# Side-chain choices for a nanobody against a PTS subunit IIA

The target, PTS lactose/cellobiose transporter subunit IIA from Erysipelotrichales: MEQSEAVCFQMIASIGEATACYMEALETAKNGDFVKAGLLIQQGEQNALSCHREHATLLSAMANHEKIEISLLLMHAEDQMMNGEMIKLMVKELIEVYQTIKA

The starting nanobody (VHH): QVQLVESGGGLVQVGGSLRLSCVVSGSSVNLEIMGWYRQAPGKRREMVADIYDSGVTEYAGSVKGRFTISRDNAKKTSYLQMNNVKPEDTGVYYCRLLDSGDYWGQGTQVTVSS

In silico complex, binder last:
Amino acid sequence: MEQSEAVCFQMIASIGEATACYMEALETAKNGDFVKAGLLIQQGEQNALSCHREHATLLSAMANHEKIEISLLLMHAEDQMMNGEMIKLMVKELIEVYQTIKA
Amino acid sequence: QVQLVESGGGLVQVGGSLRLSCVVSGSSVNLEIMGWYRQAPGKRREMVADIYDSGVTEYAGSVKGRFTISRDNAKKTSYLQMNNVKPEDTGVYYCRLLDSGDYWGQGTQVTVSS
Repeated sequence: MEQSEAVCFQMIASIGEATACYMEALETAKNGDFVKAGLLIQQGEQNALSCHREHATLLSAMANHEKIEISLLLMHAEDQMMNGEMIKLMVKELIEVYQTIKA
Repeated sequence: QVQLVESGGGLVQVGGSLRLSCVVSGSSVNLEIMGWYRQAPGKRREMVADIYDSGVTEYAGSVKGRFTISRDNAKKTSYLQMNNVKPEDTGVYYCRLLDSGDYWGQGTQVTVSS
């Protein structure tokens, strides 16, 4: 019970760090530093993988027929995880646009 | 209709090496995150390694330095190179694809013997 709450908090923290990296990458690209922007994307991906690892522990518990309560916290963690992947996608596309404009 | 097929499992001696492969088949997959998980009898499935399409990786602490995940995007394949295997590495190894969906293979058995 409390272990699933801890997993959800870890997911939210990890994906929050990833998202912050992605947004910093976009700002860095706007300023023309595309090498640093790429490194920030990779740093964000590292944090996102931690989020997906935590998520997998919940899936493993379900596969073992352990009871997982659906809660607003769990729904929030799931939403944040998916949002992080979408933000990465959009940031990567915008960085390509800035690369083209500043070429 | 996305399918993941693991291969390369089997018996390996302590300190030895083994290479697992996972081929993804099916239409319209982006292959964003590919990974390897393992499950020993009576234990929960645990992450071993994950890799983004960009090449960014993460490893479980227990395998870091011994295992290497890689991928060939053209062949829709991920690989897990297992070096210096230990008895605690014994288990069923599952390939995972996290894309627009979350897909798992049927697993391949790895048994480490002394």

The site is helical and is centered on target residues Q42 to N64, with E85 and K88 alongside. It mixes charged side chains (E45, R53, E85, K88) with small or hydrophobic ones (A48, L49, A56). Numbering is sequential along each chain and follows no antibody scheme.

All structures and outcomes here are computed, and no affinity has been measured. Each variant is built from and compared with the best design so far, called the parent.

## 1. Y52K + E58Y

Problem: In the binder's CDR2, Y52 lies against target E45, A48, L49 and E85 and hydrogen-bonds to E85. Binder E58 contacts target L49, forms a salt bridge with R53 and hydrogen-bonds to the S50 backbone. What does Y52K + E58Y do?

Solution: Predicted binding is much weaker, and the model cannot place the variant reliably. Losing either the ring at 52 or the charge at 58 could be responsible. The parent stays.

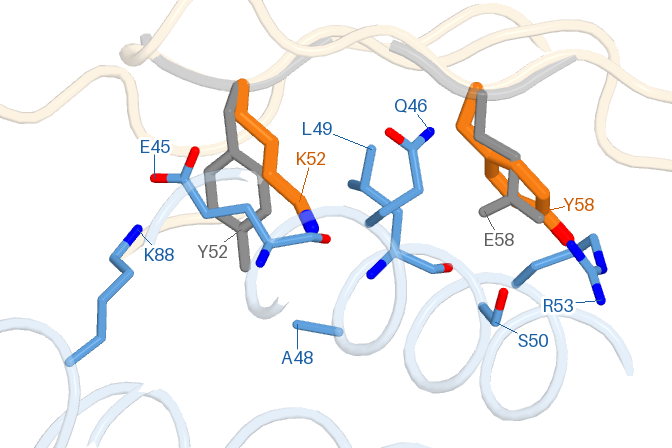
Y52K + E58Y overlaid on the parent's pose near target E45, L49 and R53, with old side chains gray, new ones orange and target residues blue. Dashes in these pictures mark polar contacts in a single prediction; only those that persist from model to model count as bonds in the text.

## 2. Y52T + V56I

Problem: Binder Y52 spans target E45, A48, L49 and E85, while V56, also in CDR2, rests on target Q42, E45 and Q46. How does Y52T + V56I compare?

Solution: The pair is predicted to be harmless, but brings no gain and is not kept. T52 touches target E45 and L49 and hydrogen-bonds to E45, while I56 contacts only Q42. Binder T57 and E58 lose hydrogen bonds, but binder N30, D53 and R96 gain contacts with target L89, K88 and H55, respectively. These changes may roughly cancel.

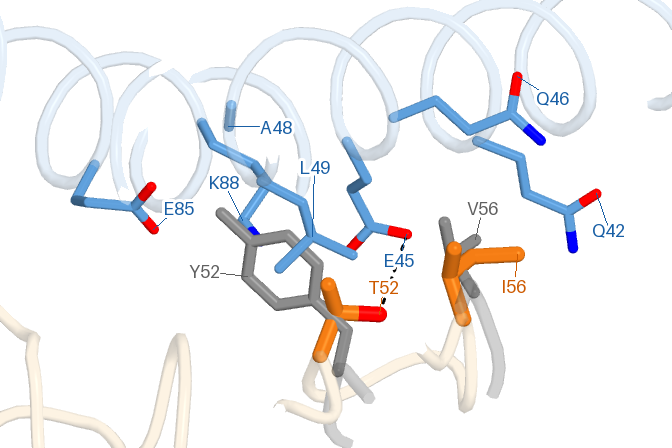
Y52T + V56I with target Q42, E45, L49 and E85.

## 3. D50F + Y52D

Problem: Binder D50, in CDR2, only grazes target L49, and Y52 lies against target E45, A48, L49 and E85. What follows from D50F + Y52D?

Solution: This variant is expected to be a much weaker binder and is dropped. Its position on the target is uncertain. An aspartate near target E45 and E85 may be repelled, and phenylalanine may crowd position 50.

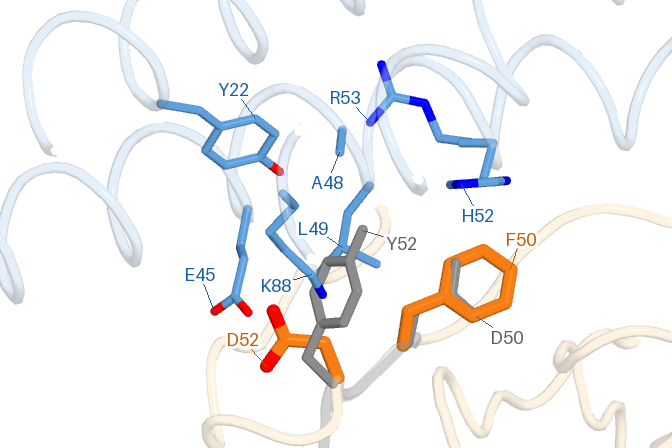
D50F + Y52D overlaid on the parent's pose near target E45, L49 and R53.

## 4. I33L + Y52I

Problem: Binder I33, in CDR1, sits against target L49 and H52. Binder Y52 shares L49 and hydrogen-bonds to target E85. How does I33L + Y52I fare?

Solution: It is far less likely to bind, by the model, and no dependable complex emerges. Both new residues are hydrophobic, so shape or the missing hydroxyl may matter more than greasiness. The parent stays.

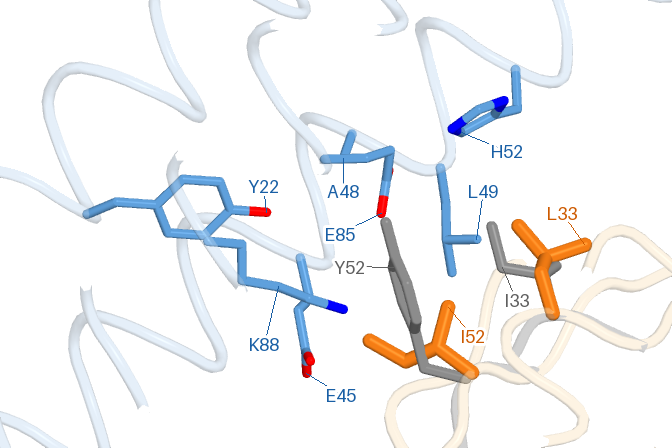
I33L + Y52I overlaid on the parent's pose near target L49, H52 and E85.

## 5. Y52N

Problem: Binder Y52 covers target E45, A48 and L49 and hydrogen-bonds to E85. What is the effect of Y52N alone?

Solution: The replacement is predicted to be very harmful and is discarded. The binding mode is unresolved. Asparagine probably cannot reproduce the ring's coverage, although variant 2 shows that a small residue can be tolerated when other contacts rearrange.

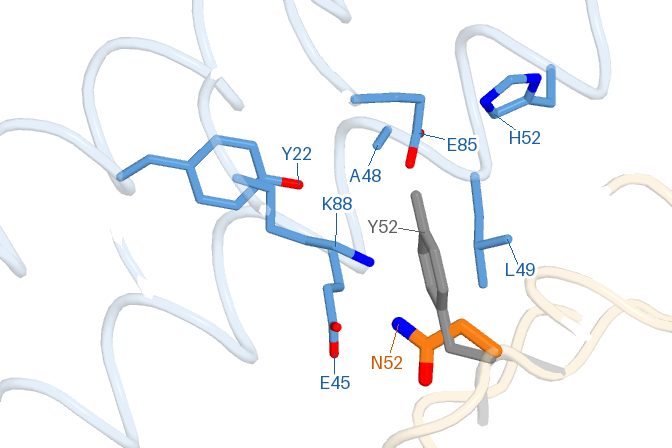
Y52N overlaid on the parent's pose near target E45, A48, L49 and E85.

## 6. D50N

Problem: Binder D50 makes only marginal contact with target L49. What happens when D50N removes its charge?

Solution: Predicted binding is weaker, so the parent stays. The model gives no trustworthy placement, and the faint original contact does not explain the loss.

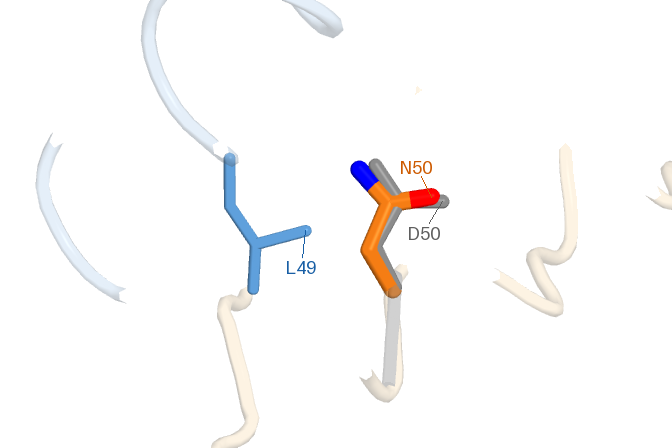
D50N overlaid on the parent's pose beside target L49.

## 7. Y52W + V56T

Problem: Binder Y52 contacts target E45, A48, L49 and E85, and binder V56 contacts target Q42, E45 and Q46. What does Y52W + V56T do?

Solution: A much weaker binder is expected, with no settled position on the target. Tryptophan may be too bulky, or the more polar threonine may fit less well than valine. Neither is kept.

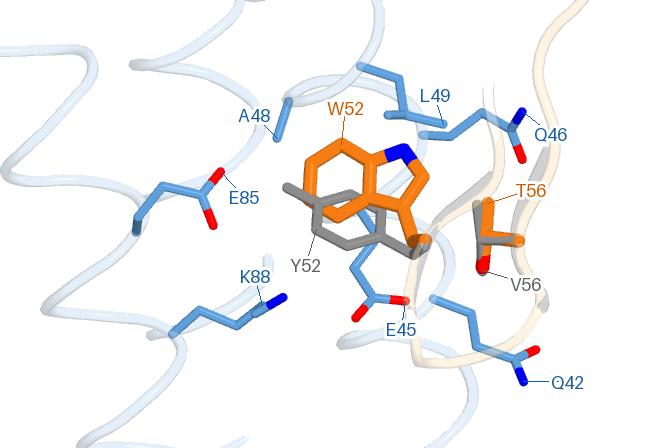
Y52W + V56T overlaid on the parent's pose near target Q42, E45, Q46 and E85.

## 8. I33V + Y52G

Problem: Binder I33 touches target L49 and H52, and binder Y52 reaches from target L49 to E85. How does I33V + Y52G compare?

Solution: The variant is less likely to bind, by the model, and is set aside. Its placement is unreliable. Both replacements shrink side chains around target L49, which may leave that patch poorly covered.

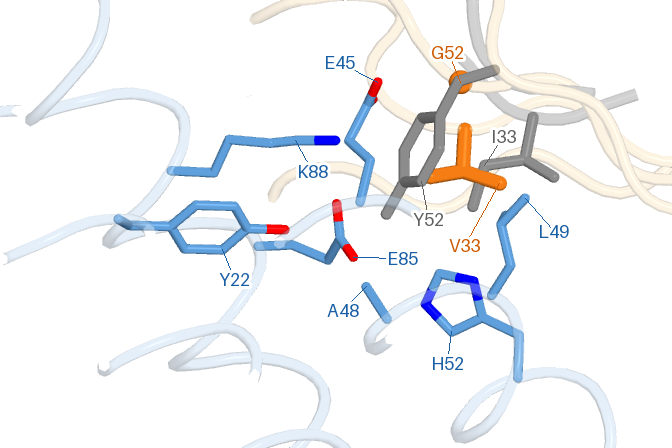
I33V + Y52G with target L49, H52 and E85.

## 9. D50G

Problem: Binder D50 just brushes target L49. What follows when D50G removes the side chain?

Solution: Predicted binding is much weaker, the complex is poorly defined, and the parent stays. Target contacts offer little explanation. Glycine may loosen the base of CDR2.

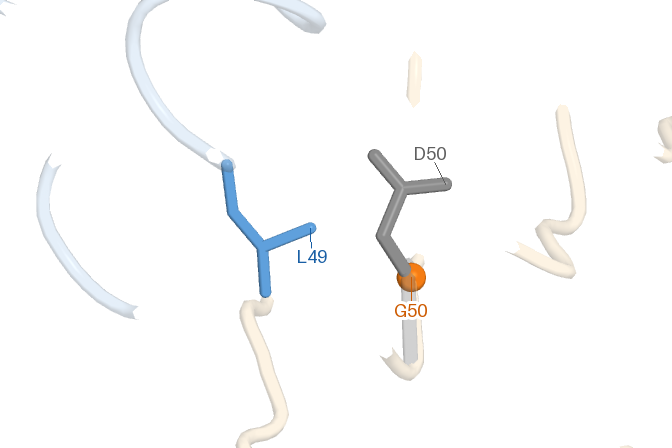
D50G overlaid on the parent's pose beside target L49.

## 10. L98V

Problem: Binder L98, in CDR3, leans on target H52. How does L98V fare?

Solution: It is predicted to be very helpful and becomes the parent. V98 hardly reaches target H52, but binder R96 now hydrogen-bonds to that residue's backbone and lies against target A56. Binder D102 also meets target L59, while binder E58 loses its bond to the target S50 backbone. The shorter side chain may let the rest of CDR3 settle closer to the helix.

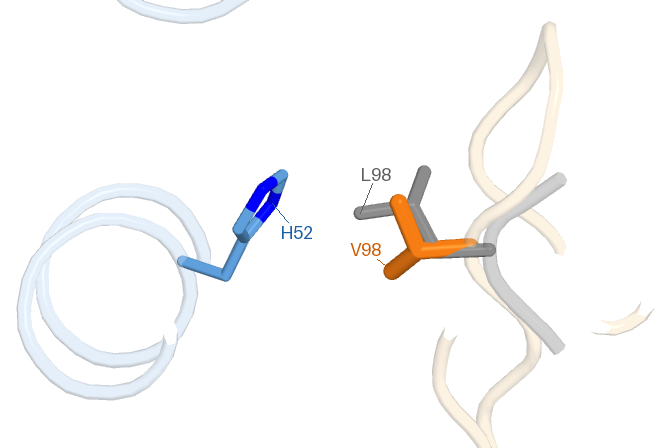
L98V with target H52.

## 11. E32Y + T57F

Problem: Binder E32, in CDR1, sits near the like-charged target E85. Binder T57, in CDR2, hydrogen-bonds through its backbone to target Q46. What does E32Y + T57F do?

Solution: The variant is expected to be a stronger binder, and both replacements carry forward. Y32 lies against target E85, as does binder Y52, and F57 keeps the backbone bond. Binder E58 loses contacts with target L49 and S50. Relief of charge repulsion is a plausible reason, but the two replacements' contributions cannot be separated.

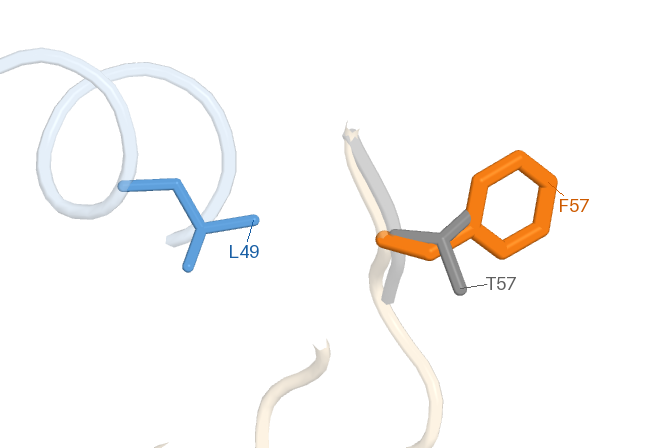
T57F, one of the two replacements, with target L49.

## 12. M34L + D50N

Problem: Binder M34, in CDR1, has no consistent target contact, and binder D50 grazes target L49 and R53. What is the effect of M34L + D50N?

Solution: Predicted binding is stronger, making this the new parent. L34 still has no regular target contact. N50 now rests on target L49, which binder I33 lets go, and binder Y32 gains hydrogen bonds to target E85 and K88. Since D50N alone is predicted to be harmful in variant 6, its effect probably depends on M34L or on the replacements adopted since.

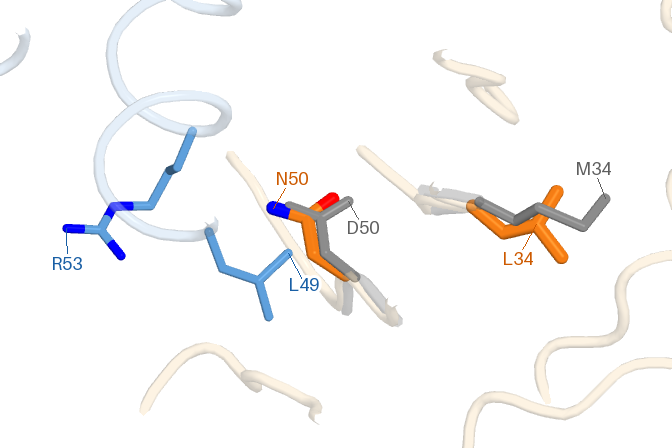
M34L + D50N with target L49 and R53.

## 13. R96W

Problem: Binder R96, in CDR3, hydrogen-bonds to the backbone of target H52 and lies against target A56. How does R96W compare?

Solution: The model makes this variant far less likely to bind, and it is dropped. W96 touches target H52 and A56 but lacks the hydrogen bond. The binder shifts, and its Y32 loses its contacts with target E85 and K88. A rigid ring seems a poor substitute for arginine's flexible reach.

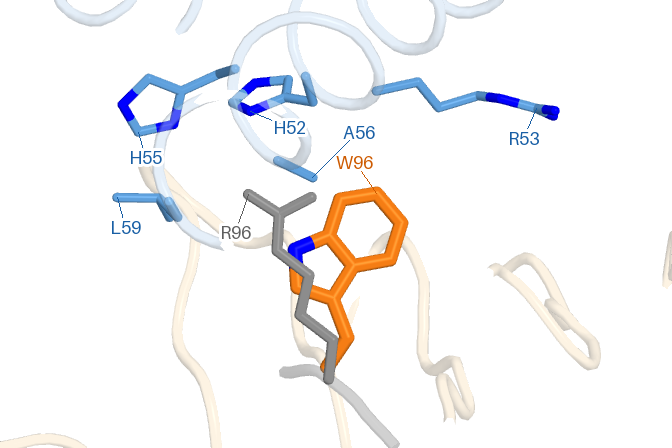
R96W with target H52, H55, A56 and L59.

## 14. Y32L + Y52R

Problem: Binder Y32 lies against target E85 and hydrogen-bonds to it and to K88. Binder Y52 also bonds to target E85 and covers E45, A48 and L49. What follows from Y32L + Y52R?

Solution: The pair is predicted to be very harmful and is not kept. The model finds no convincing complex. Both tyrosine bonds to target E85 are removed, and a positive charge near the glutamates apparently does not compensate.

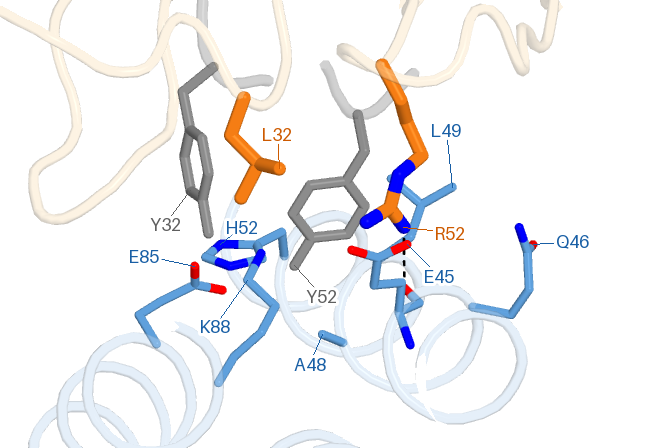
Y32L + Y52R with target E45, L49, E85 and K88.

## 15. R96Y

Problem: Binder R96 contacts target A56 and donates a hydrogen bond to the target H52 backbone. How does R96Y fare?

Solution: Predicted binding is much weaker, with an uncertain placement, so the parent stays. As with tryptophan, the ring probably cannot reproduce arginine's bonding geometry.

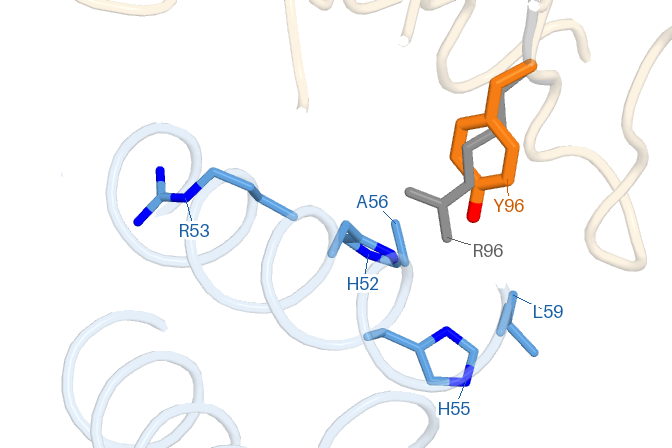
R96Y overlaid on the parent's pose near target H52, H55 and A56.

## 16. I33K + V98H

Problem: Binder I33 rests on target H52, which binder V98 only skims. What does I33K + V98H do?

Solution: The variant is expected to be a much weaker binder and is discarded. No reliable arrangement emerges. Lysine may put a charge in a sheltered spot, and histidine may restore the crowding that L98V seems to relieve.

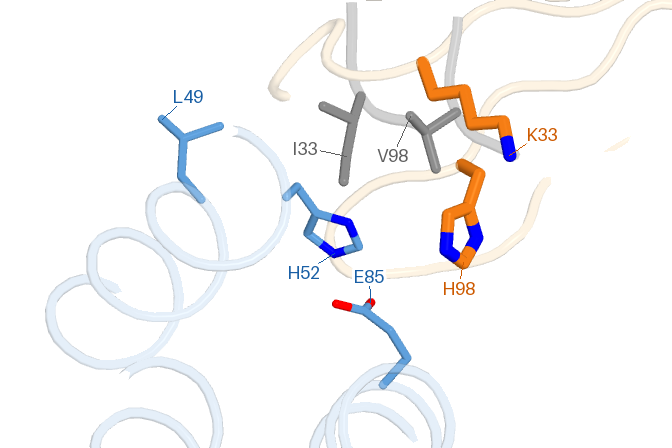
I33K + V98H with target L49, H52 and E85.

## 17. Y32L

Problem: Binder Y32 lies against target E85 and hydrogen-bonds to both E85 and K88. What is the effect of Y32L alone?

Solution: It is predicted to be harmful, and the parent stays. L32 still touches target E85 but forms neither hydrogen bond, and new contacts from binder I33 and E58 to target L49 do not make up for this. Tyrosine's polar bonds therefore seem to matter. The larger loss in variant 14 suggests that Y52R adds harm of its own.

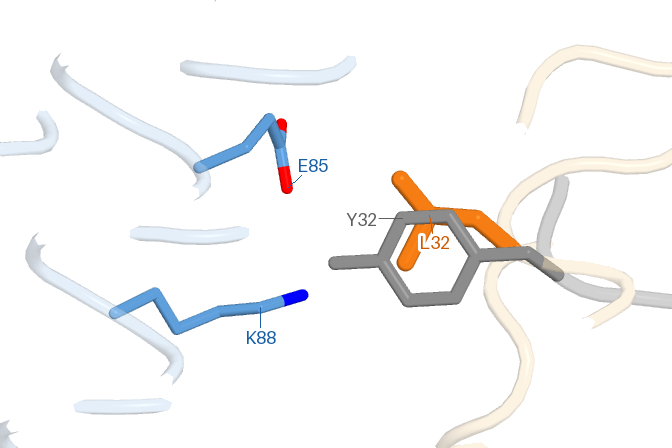
Y32L with target E85 and K88.

## 18. Y52F + F57V

Problem: Binder Y52 covers target E45, A48 and L49 and hydrogen-bonds to E85. Binder F57 bonds through its backbone to target Q46. How does Y52F + F57V compare?

Solution: The variant is much less likely to bind, by the model, and is not kept. Its binding mode is unclear. Phenylalanine lacks the hydroxyl that reaches target E85, but F57V could also contribute by altering CDR2.

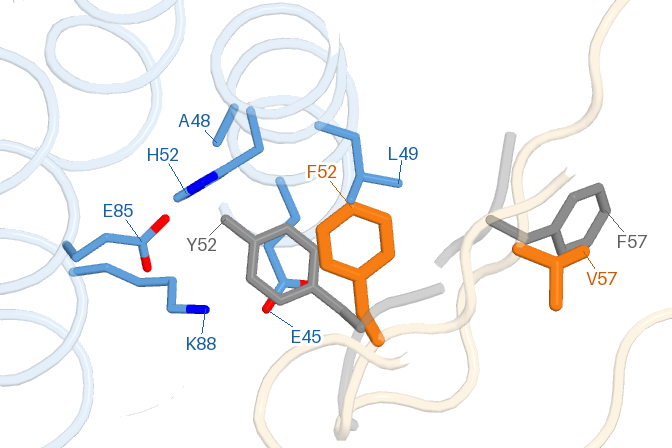
Y52F + F57V overlaid on the parent's pose near target E45, L49 and E85.

## The best design

Variant 12 is the best overall, carrying E32Y + M34L + D50N + T57F + L98V: QVQLVESGGGLVQVGGSLRLSCVVSGSSVNLYILGWYRQAPGKRREMVANIYDSGVFEYAGSVKGRFTISRDNAKKTSYLQMNNVKPEDTGVYYCRLVDSGDYWGQGTQVTVSS

Its interface is modelled with confidence, and its predicted binding is much stronger than that of the starting nanobody.

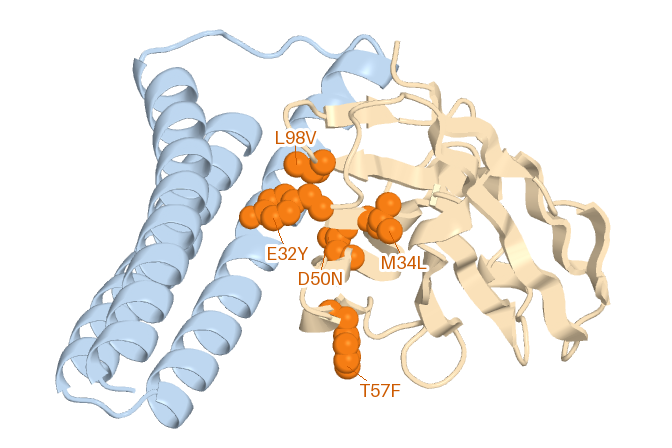
The whole final complex, with the target pale blue, the binder pale orange and the side chains that differ from the start as orange spheres.

## What this target wants

Around target E85 and K88, the predictions favor neutral side chains that both cover the surface and form hydrogen bonds. Tyrosine does this at binder position 32, where leucine falls short. At binder 52, tyrosine also spans target E45, A48 and L49. The only tolerated alternative there is threonine together with V56I, and every variant with a charge at 52 has much weaker predicted binding.

Around target H52 and A56, the predictions favor a compact valine at binder 98 and arginine at 96 to reach the helix backbone. Tryptophan and tyrosine at 96 are best avoided. Isoleucine is the safest choice at binder 33, although its alternatives appear only in pairs.

At binder 50, asparagine against target L49 is favored only alongside the other adopted replacements, and glycine is disfavored. Binder L34 and F57 belong to helpful pairs, with their individual value unknown. The modelled interface also retains binder E58's salt bridge to target R53, binder V56 against target Q42, E45 and Q46, and framework contacts with target R53, A56 and S60.